Target, a cyclophilin TM1367-like domain-containing protein from Bacteroidota: MMINIRFPRYRVEAELYDTPTGHALYDSLPITRNVIRWGDEIYFEVPVTSILEPGAKAEVQAGDLAYWPNMPAFCIFFGPTPVSRGAQPVAASPVNVVGRLKVLDLQQLKGIHEGENVTLERVS

Starting antibody Fv: VH: EVQLQESGPSLVKPSQTLSLTCSVTGVSVTSGEWNWIRKFPGNKFEYMGYISDSGYIDYNPSLKSRISFTRDTSKNQFYLKLNSVTTEDTATYYCAIGPDLIWGAGTTVTVSS VL: DVVMTQSPVSLPVSLGDQASISCRSSQSLLHPLLGLFLHWFLQKPGQSPKLLIYKGSNRASGVPDRFSGSGSGTDFTFKISRVEAEDLGVYFCFQDFTRPITFGGGTKLEIK

Predicted starting complex, target first:
Amino acid sequence: MMINIRFPRYRVEAELYDTPTGHALYDSLPITRNVIRWGDEIYFEVPVTSILEPGAKAEVQAGDLAYWPNMPAFCIFFGPTPVSRGAQPVAASPVNVVGRLKVLDLQQLKGIHEGENVTLERVS
Amino acid sequence: EVQLQESGPSLVKPSQTLSLTCSVTGVSVTSGEWNWIRKFPGNKFEYMGYISDSGYIDYNPSLKSRISFTRDTSKNQFYLKLNSVTTEDTATYYCAIGPDLIWGAGTTVTVSS
Amino acid sequence: DVVMTQSPVSLPVSLGDQASISCRSSQSLLHPLLGLFLHWFLQKPGQSPKLLIYKGSNRASGVPDRFSGSGSGTDFTFKISRVEAEDLGVYFCFQDFTRPITFGGGTKLEIK
Repeated sequence: MMINIRFPRYRVEAELYDTPTGHALYDSLPITRNVIRWGDEIYFEVPVTSILEPGAKAEVQAGDLAYWPNMPAFCIFFGPTPVSRGAQPVAASPVNVVGRLKVLDLQQLKGIHEGENVTLERVS
Repeated sequence: EVQLQESGPSLVKPSQTLSLTCSVTGVSVTSGEWNWIRKFPGNKFEYMGYISDSGYIDYNPSLKSRISFTRDTSKNQFYLKLNSVTTEDTATYYCAIGPDLIWGAGTTVTVSS
Repeated sequence: DVVMTQSPVSLPVSLGDQASISCRSSQSLLHPLLGLFLHWFLQKPGQSPKLLIYKGSNRASGVPDRFSGSGSGTDFTFKISRVEAEDLGVYFCFQDFTRPITFGGGTKLEIK
């Protein structure tokens, strides 16, 4: 399932996986929020209630999209978080990996700051 | 017991490259996160960046064009190079290991003609 | 970058007094699960920096209980309940919520 992730000065396409949480996210689009930055992670609250799925994990990959049930949040990982020990992104607690960015542009993603607007939307 | 000691020149001329060594005992330089931090006159700290155990490097963007980190696993040393120094680079330079931030003693570098 | 604003710049005290130091951040340092990404350290003259408080309020190993920290997402306080001569030096806050790590300007604790 293809989506756009749109910021004021940057847009990237992403794929949502064919999972229960991925479908629930896709069916709830569009979503517009303000970003929270935590190291090289962007996250924000989503109106989706889901549970951790088989294969939920904290150690993820740069370019992964995830659902974090605690807020609940949609997460965009693009590098180390404050709890990472190296290059690998690490979530604060297990997440459902629900998709991936089509392009990982670190310069663009690192330039997105706390409080900036983000819209998740379906590719029509 | 983890111990860190910085070493290098105390005086460097403008436009030259500053090279510093962090000598590590009690832990491998390939274990943990290795940071360079500097303190300017007037108690102003600046985080310069780190190298991870896997060799991932993140530099402070303000320094990215002039700075490089390397390490030597056989000598258990972590290195800083800062190119094209000016008098504004006069500071005390510290290495530190994360996440608990154990600091070295620091080495003072003056950039002067 | 996250701007860390620390006050006062200089704090003269008498031995045995309470000391209070303020730090403010330009954005929230509160993670909804992991808590505050705000820390305090002391540098005594001629010595390396020493961590005192991590995650807003937790004392580092070997730090006396007269040292404490508190705060919310953007406003933080460091306190010494009874200042001793060995507490003199410059106190700093810093954040690692996002990179680069940024530091407050320091507060010099000195005897009147």

The site comprised strand residues, including Arg37, Trp38, Tyr43 and Trp68, and neighbouring loops, including the stretch from Pro80 to Ala87. Initially, CDR-L1 lay against Trp38, Tyr43, Trp68, Pro82 and Ala92, CDR-L3 met Arg37 to Gly39, and CDR-H2 reached Pro80 and Ala87. Antibody residues carry the prefix H: or L: and are numbered sequentially along each chain; target residues have no prefix.

All structures and effects were derived from computational predictions, not measurements. Each variant was made from the best design so far and compared with it.

## Variant 1

H:Tyr56→Phe + L:Pro32→Glu + L:Phe37→Leu gave a large decline in predicted affinity. Originally, H:Tyr56 lay against Pro80 and Ala87, L:Pro32 against Tyr43 and Trp68, and L:Phe37 against Trp38 and Pro82. The variant could not be placed reliably. A charge beside two aromatic rings may have been costly, but the three effects were inseparable.

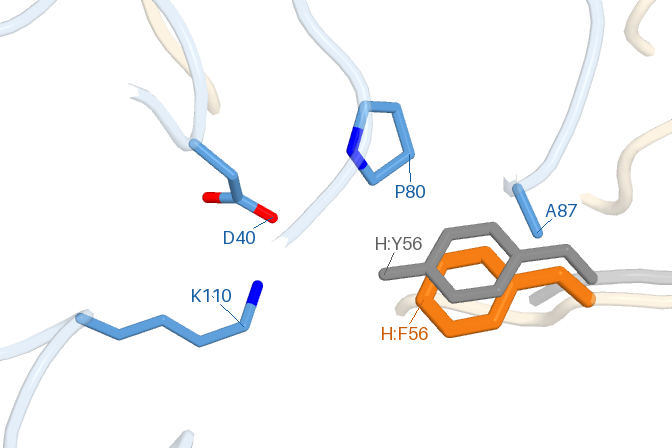
H:Tyr56→Phe near Pro80 and Ala87, overlaid on the earlier pose, with the old side chain gray, the new one orange and target residues blue. Here and below, any dashes link polar atoms that lie close in one sampled model; the text follows the consensus of the predictions, so the two can differ.

## Variant 2

In the model, L:Phe97→Leu + L:Thr98→Phe appeared to compromise binding severely. L:Phe97 had rested on Arg37 and Trp38 and formed a backbone hydrogen bond with Gly39, while L:Thr98 only grazed Arg37 and Gly39. No dependable pose emerged. Shifting the aromatic ring one position along may have spoiled the fit of CDR-L3.

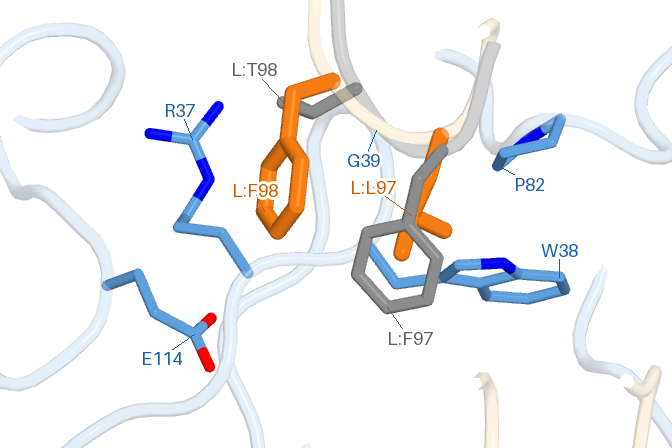
L:Phe97→Leu + L:Thr98→Phe near Arg37, Trp38 and Gly39, overlaid on the earlier pose.

## Variant 3

Our model suggested that L:His31→Met + L:Phe97→Tyr + L:Thr98→Val greatly hindered recognition. L:His31 had contacted Trp38 and Trp68, so two rings adjoining Trp38 were altered at once. Methionine lacks histidine's flat face, and tyrosine adds a polar hydroxyl, but without a trustworthy pose neither could be blamed.

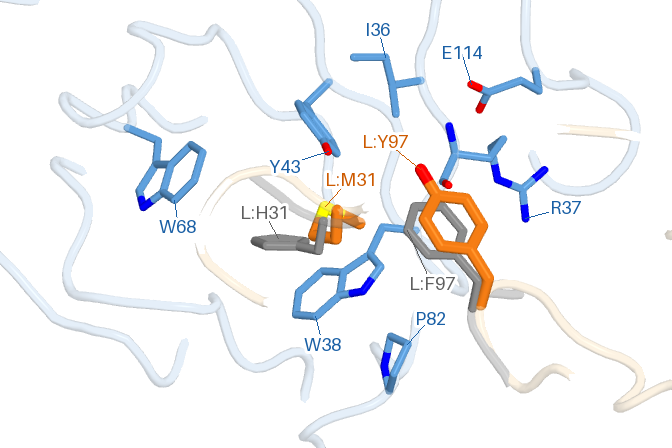
L:Phe97→Tyr and L:His31→Met near Trp38 and Trp68, overlaid on the earlier pose.

## Variant 4

H:Asp53→Val + L:Thr98→Asn improved predicted affinity, and both mutations were carried forward. Where threonine had made only glancing contact, L:Asn98 lay against Arg37 and hydrogen-bonded to the backbone of Arg37 and Gly39. Its amide, able to donate and accept hydrogen bonds, plausibly suited this exposed backbone. H:Val53 only brushed Arg85, as aspartate had. The contacts pointed to asparagine, although it was not tested alone.

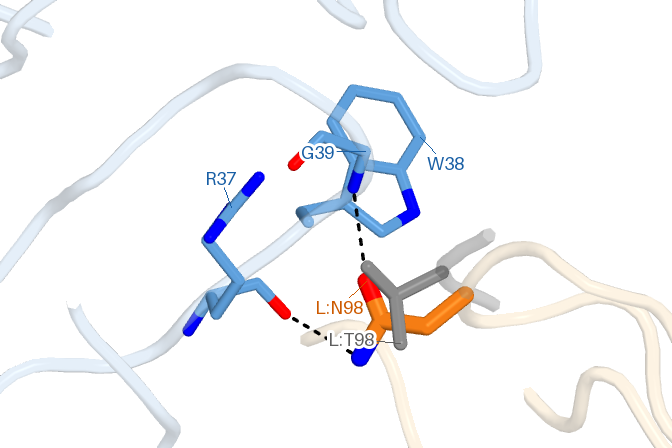
L:Thr98→Asn beside Arg37, Trp38 and Gly39.

## Variant 5

H:Ser54→Gln appeared to boost binding in the model and was retained. Serine had scarcely reached Gly86 and Ala87, whereas glutamine settled against Arg85 and Gly86 and formed a backbone-to-backbone hydrogen bond with Arg85. Because that bond did not involve the side chain, the longer residue probably helped by seating CDR-H2 more closely on the target loop.

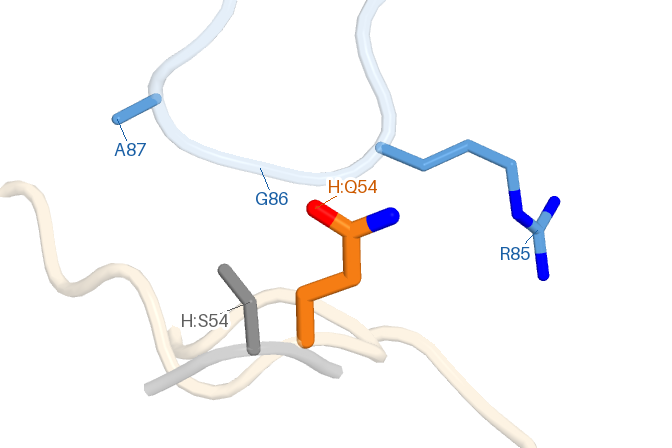
H:Ser54→Gln beside Arg85, Gly86 and Ala87.

## Variant 6

Modelling indicated that H:Gly32→Asp + H:Asp58→Glu + H:Pro99→Lys enhanced recognition, and all three were kept. None of the original residues had contacted the target consistently. H:Lys99 now hydrogen-bonded to the backbone of Pro82, H:Glu58 grazed Lys110, and H:Asp32 still lacked a stable contact. A long donor reaching a backbone carbonyl was the most evident explanation, though its contribution was not isolated.

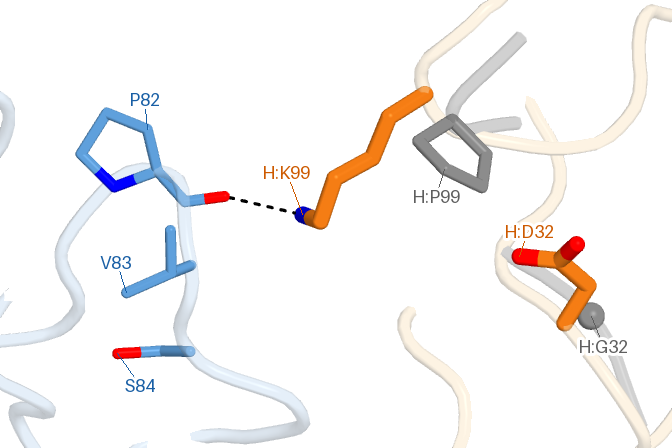
H:Pro99→Lys and H:Gly32→Asp, shown with Pro82, Val83 and Ser84.

## Variant 7

Predicted affinity fell sharply with H:Ser52→Glu + L:Phe37→Ile. H:Ser52 had hydrogen-bonded to the Arg85 backbone; glutamate merely lay against Arg85 and Gly86, forming no salt bridge. H:Val53 and H:Gln54 also lost their hold on Arg85, and H:Glu58 approached the like-charged Asp40. L:Ile37 did not maintain phenylalanine's contact with Trp38. Both regions thus appeared to loosen, perhaps from excess bulk in one and insufficient reach in the other.

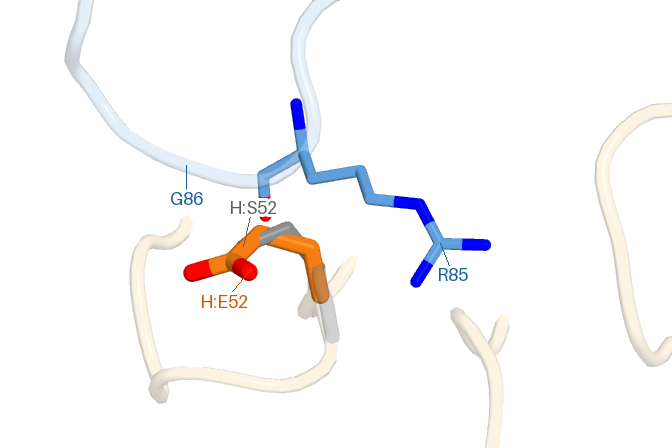
H:Ser52→Glu beside Arg85 and Gly86.

## Variant 8

According to the prediction, H:Lys99→Leu + L:Phe97→Ile compromised binding. Leucine, which has no side-chain donor, lost the hydrogen bond to Pro82. L:Phe97 had by now come to rest on Ile36 and Trp38; isoleucine kept Trp38 and gained a backbone bond with Gly39, but lost Ile36. Although L:Phe37 gained contact with Pro82, H:Val53 and H:Gln54 disengaged from Arg85.

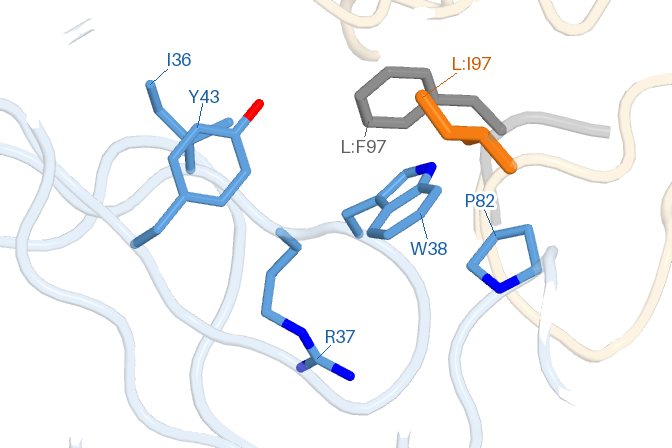
L:Phe97→Ile beside Ile36, Arg37 and Trp38.

## Variant 9

Our model suggested that H:Lys99→Arg + L:Phe97→Tyr strongly hindered recognition. Arginine kept the Pro82 bond, added one to the Ser84 backbone and contacted Val83. Tyrosine stayed on Trp38 and traded Ile36 for Arg37, bonding to its backbone. These local gains did not explain the outcome. Loss of the H:Val53 contact and the H:Gln54 hydrogen bond with Arg85 may have outweighed them.

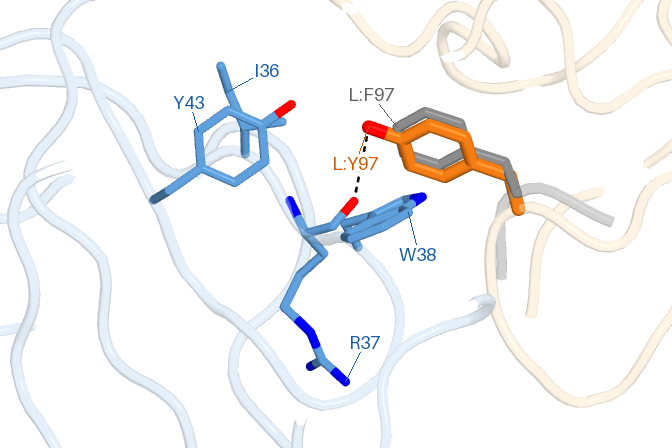
L:Phe97→Tyr beside Ile36, Arg37, Trp38 and Tyr43.

## Variant 10

L:Leu34→Val lowered predicted affinity. Leucine had spanned Trp38 and Ala92, while the shorter valine reached only Trp38. Elsewhere, H:Gln54 lost its bond with Arg85 and H:Glu58 neared Asp40, although H:Lys99 gained a bond to Ser84 and L:Phe37 met Pro82. This single mutation suggested that leucine's length helped fill the hydrophobic patch.

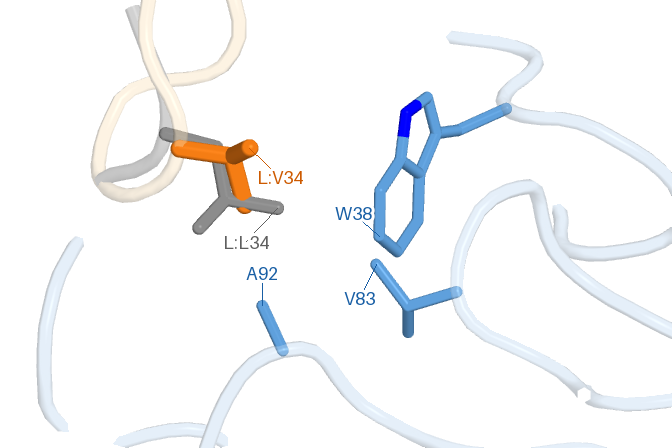
L:Leu34→Val with Trp38, Val83 and Ala92.

## Variant 11

In the model, H:Val53→Gln + H:Glu58→Tyr + L:Asn98→Asp appeared to weaken binding greatly. Aspartate lost both of asparagine's backbone bonds, consistent with a carboxylate being unable to donate to carbonyl oxygens. H:Gln53 only skimmed Arg85, H:Tyr58 lost the faint Lys110 contact, and H:Gln54 came away from Arg85. New contacts from H:Lys99 to Val83 and Ser84, and from L:Arg99 to Pro80, evidently did not compensate.

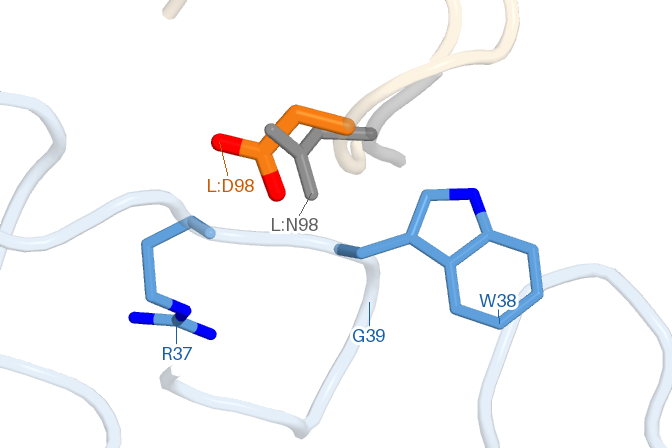
L:Asn98→Asp beside Arg37, Trp38 and Gly39.

## Variant 12

Modelling indicated that H:Val53→Lys + H:Lys99→Pro + L:Asn98→Thr severely impaired recognition. The two reversions removed the hydrogen bonds to Pro82, Arg37 and Gly39. H:Lys53, which brought a positive charge near Arg85, made less contact with it than valine had. H:Gln54 also left Arg85 and Gly86, and H:Glu58 approached Asp40. The result was consistent with a cumulative loss of backbone recognition.

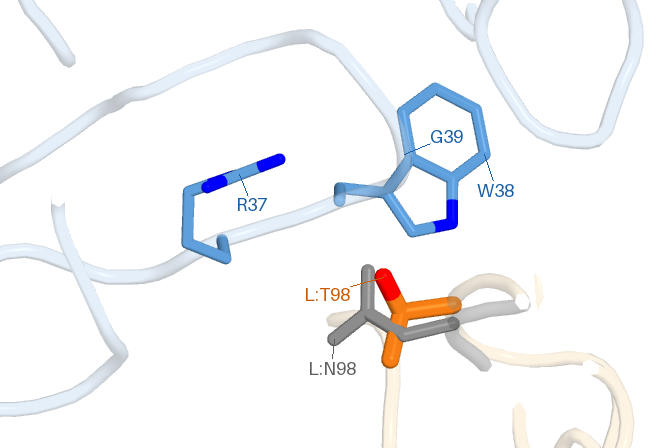
L:Asn98→Thr beside Arg37, Trp38 and Gly39.

## Variant 13

L:Leu33→Tyr + L:Phe37→Leu + L:Asn98→Gly caused a steep drop in predicted affinity. The original residues had engaged Trp68 and Ala92, Trp38, and Arg37 and Gly39, respectively. The variant's placement was too uncertain to assign contacts. Tyrosine may have crowded leucine's space, while the other mutations removed an aromatic ring and a hydrogen-bonding amide.

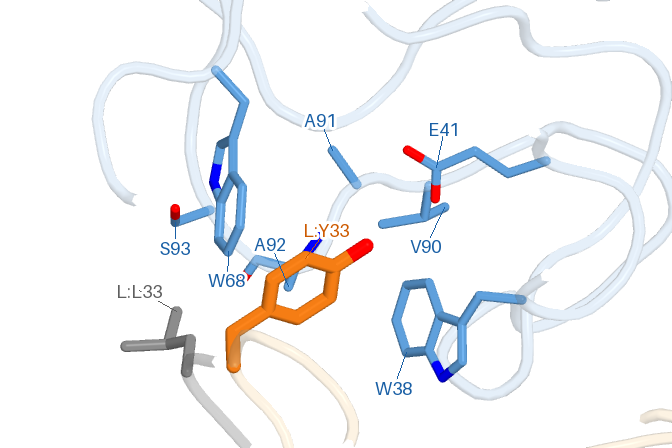
L:Leu33→Tyr near Trp38, Trp68 and Ala92, overlaid on the earlier pose.

## Variant 14

By prediction, L:Leu34→Val + L:Phe97→Ile appeared to reduce binding. Both smaller residues kept Trp38, but Ala92 and Ile36 were lost, as in earlier variants. L:Pro32 also left Tyr43, L:Asn98 left Arg37, and H:Glu58 neared Asp40. A backbone bond from L:Ile97 to Gly39, an H:Glu58 salt bridge with Lys110 and an L:Phe37 contact with Pro82 were apparently insufficient. Since valine alone had been unfavourable, isoleucine's share remained unclear.

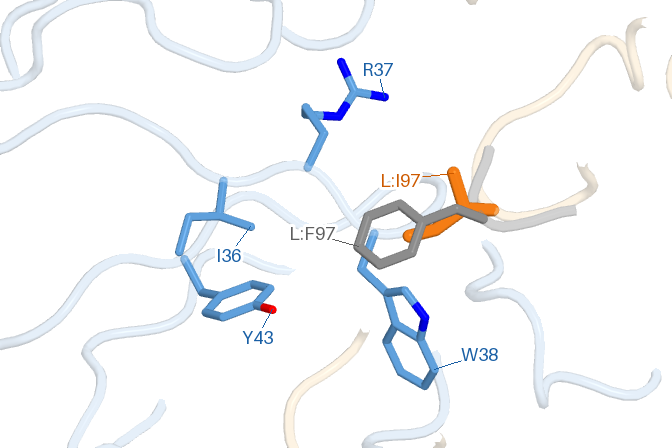
L:Phe97→Ile with Ile36, Trp38 and Tyr43.

## Variant 15

Our model suggested that H:Tyr56→Leu + H:Lys99→Arg + L:Asp96→Thr hindered recognition. Leucine preserved tyrosine's contacts with Pro80, Gly86 and Ala87, arginine again added Val83 and Ser84 to the Pro82 bond, and L:Thr96 grazed Pro82 as aspartate had. Apart from H:Glu58 approaching Asp40, the contacts offered little explanation.

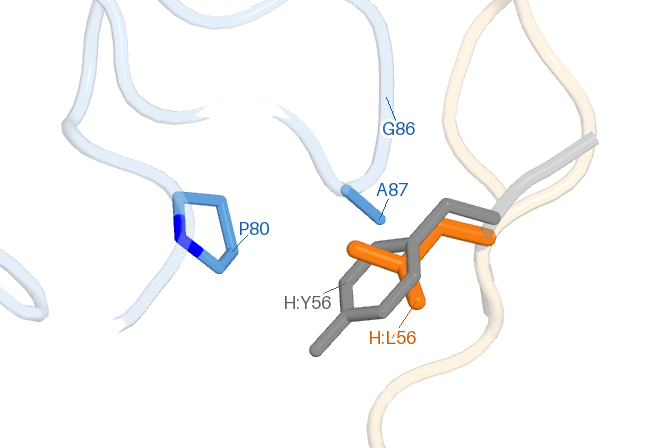
H:Tyr56→Leu beside Pro80, Gly86 and Ala87.

## Final design and target preferences

Variant 6 was the best design overall, with a confidently modelled interface and far better predicted binding than the starting Fv. It carried H:Gly32→Asp + H:Asp53→Val + H:Ser54→Gln + H:Asp58→Glu + H:Pro99→Lys + L:Thr98→Asn.

Final sequence: VH: EVQLQESGPSLVKPSQTLSLTCSVTGVSVTSDEWNWIRKFPGNKFEYMGYISVQGYIEYNPSLKSRISFTRDTSKNQFYLKLNSVTTEDTATYYCAIGKDLIWGAGTTVTVSS VL: DVVMTQSPVSLPVSLGDQASISCRSSQSLLHPLLGLFLHWFLQKPGQSPKLLIYKGSNRASGVPDRFSGSGSGTDFTFKISRVEAEDLGVYFCFQDFNRPITFGGGTKLEIK

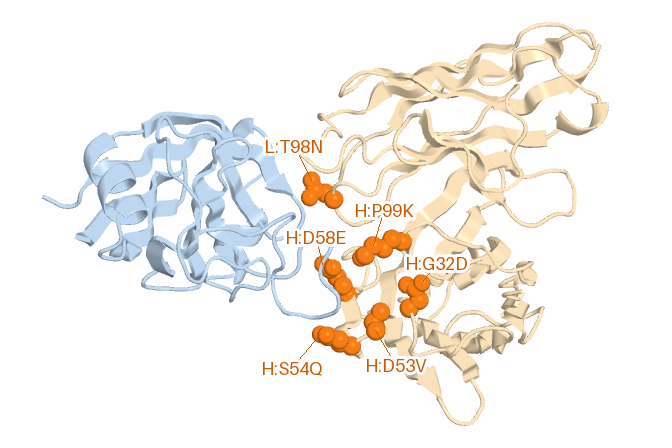
The final complex, with the target pale blue, the binder pale orange and side chains differing from the start as orange spheres.

The predictions favoured close, largely hydrophobic packing around Trp38 and Trp68. This came from the rings of L:His31, L:Pro32, L:Phe37 and L:Phe97, together with L:Leu33 and L:Leu34, both long enough to reach Ala92.

Around that core, they favoured hydrogen bonds to the target backbone: an amide at L:Asn98 for Arg37 and Gly39, a long donor at H:Lys99 for Pro82, and a small hydroxyl at H:Ser52 plus the main chain of H:Gln54 for Arg85. H:Val53 and H:Tyr56 added packing along the same target loop. Only the preferences for H:Gln54 and L:Leu34 rested on single mutations; the others were inferred from combinations.

The predictions argued against shrinking the side chains around Trp38, replacing backbone-binding donors with acidic or nonpolar residues, and letting H:Glu58 drift toward Asp40. They also disfavoured changes that loosened CDR-H2 from Arg85, even when new contacts formed elsewhere.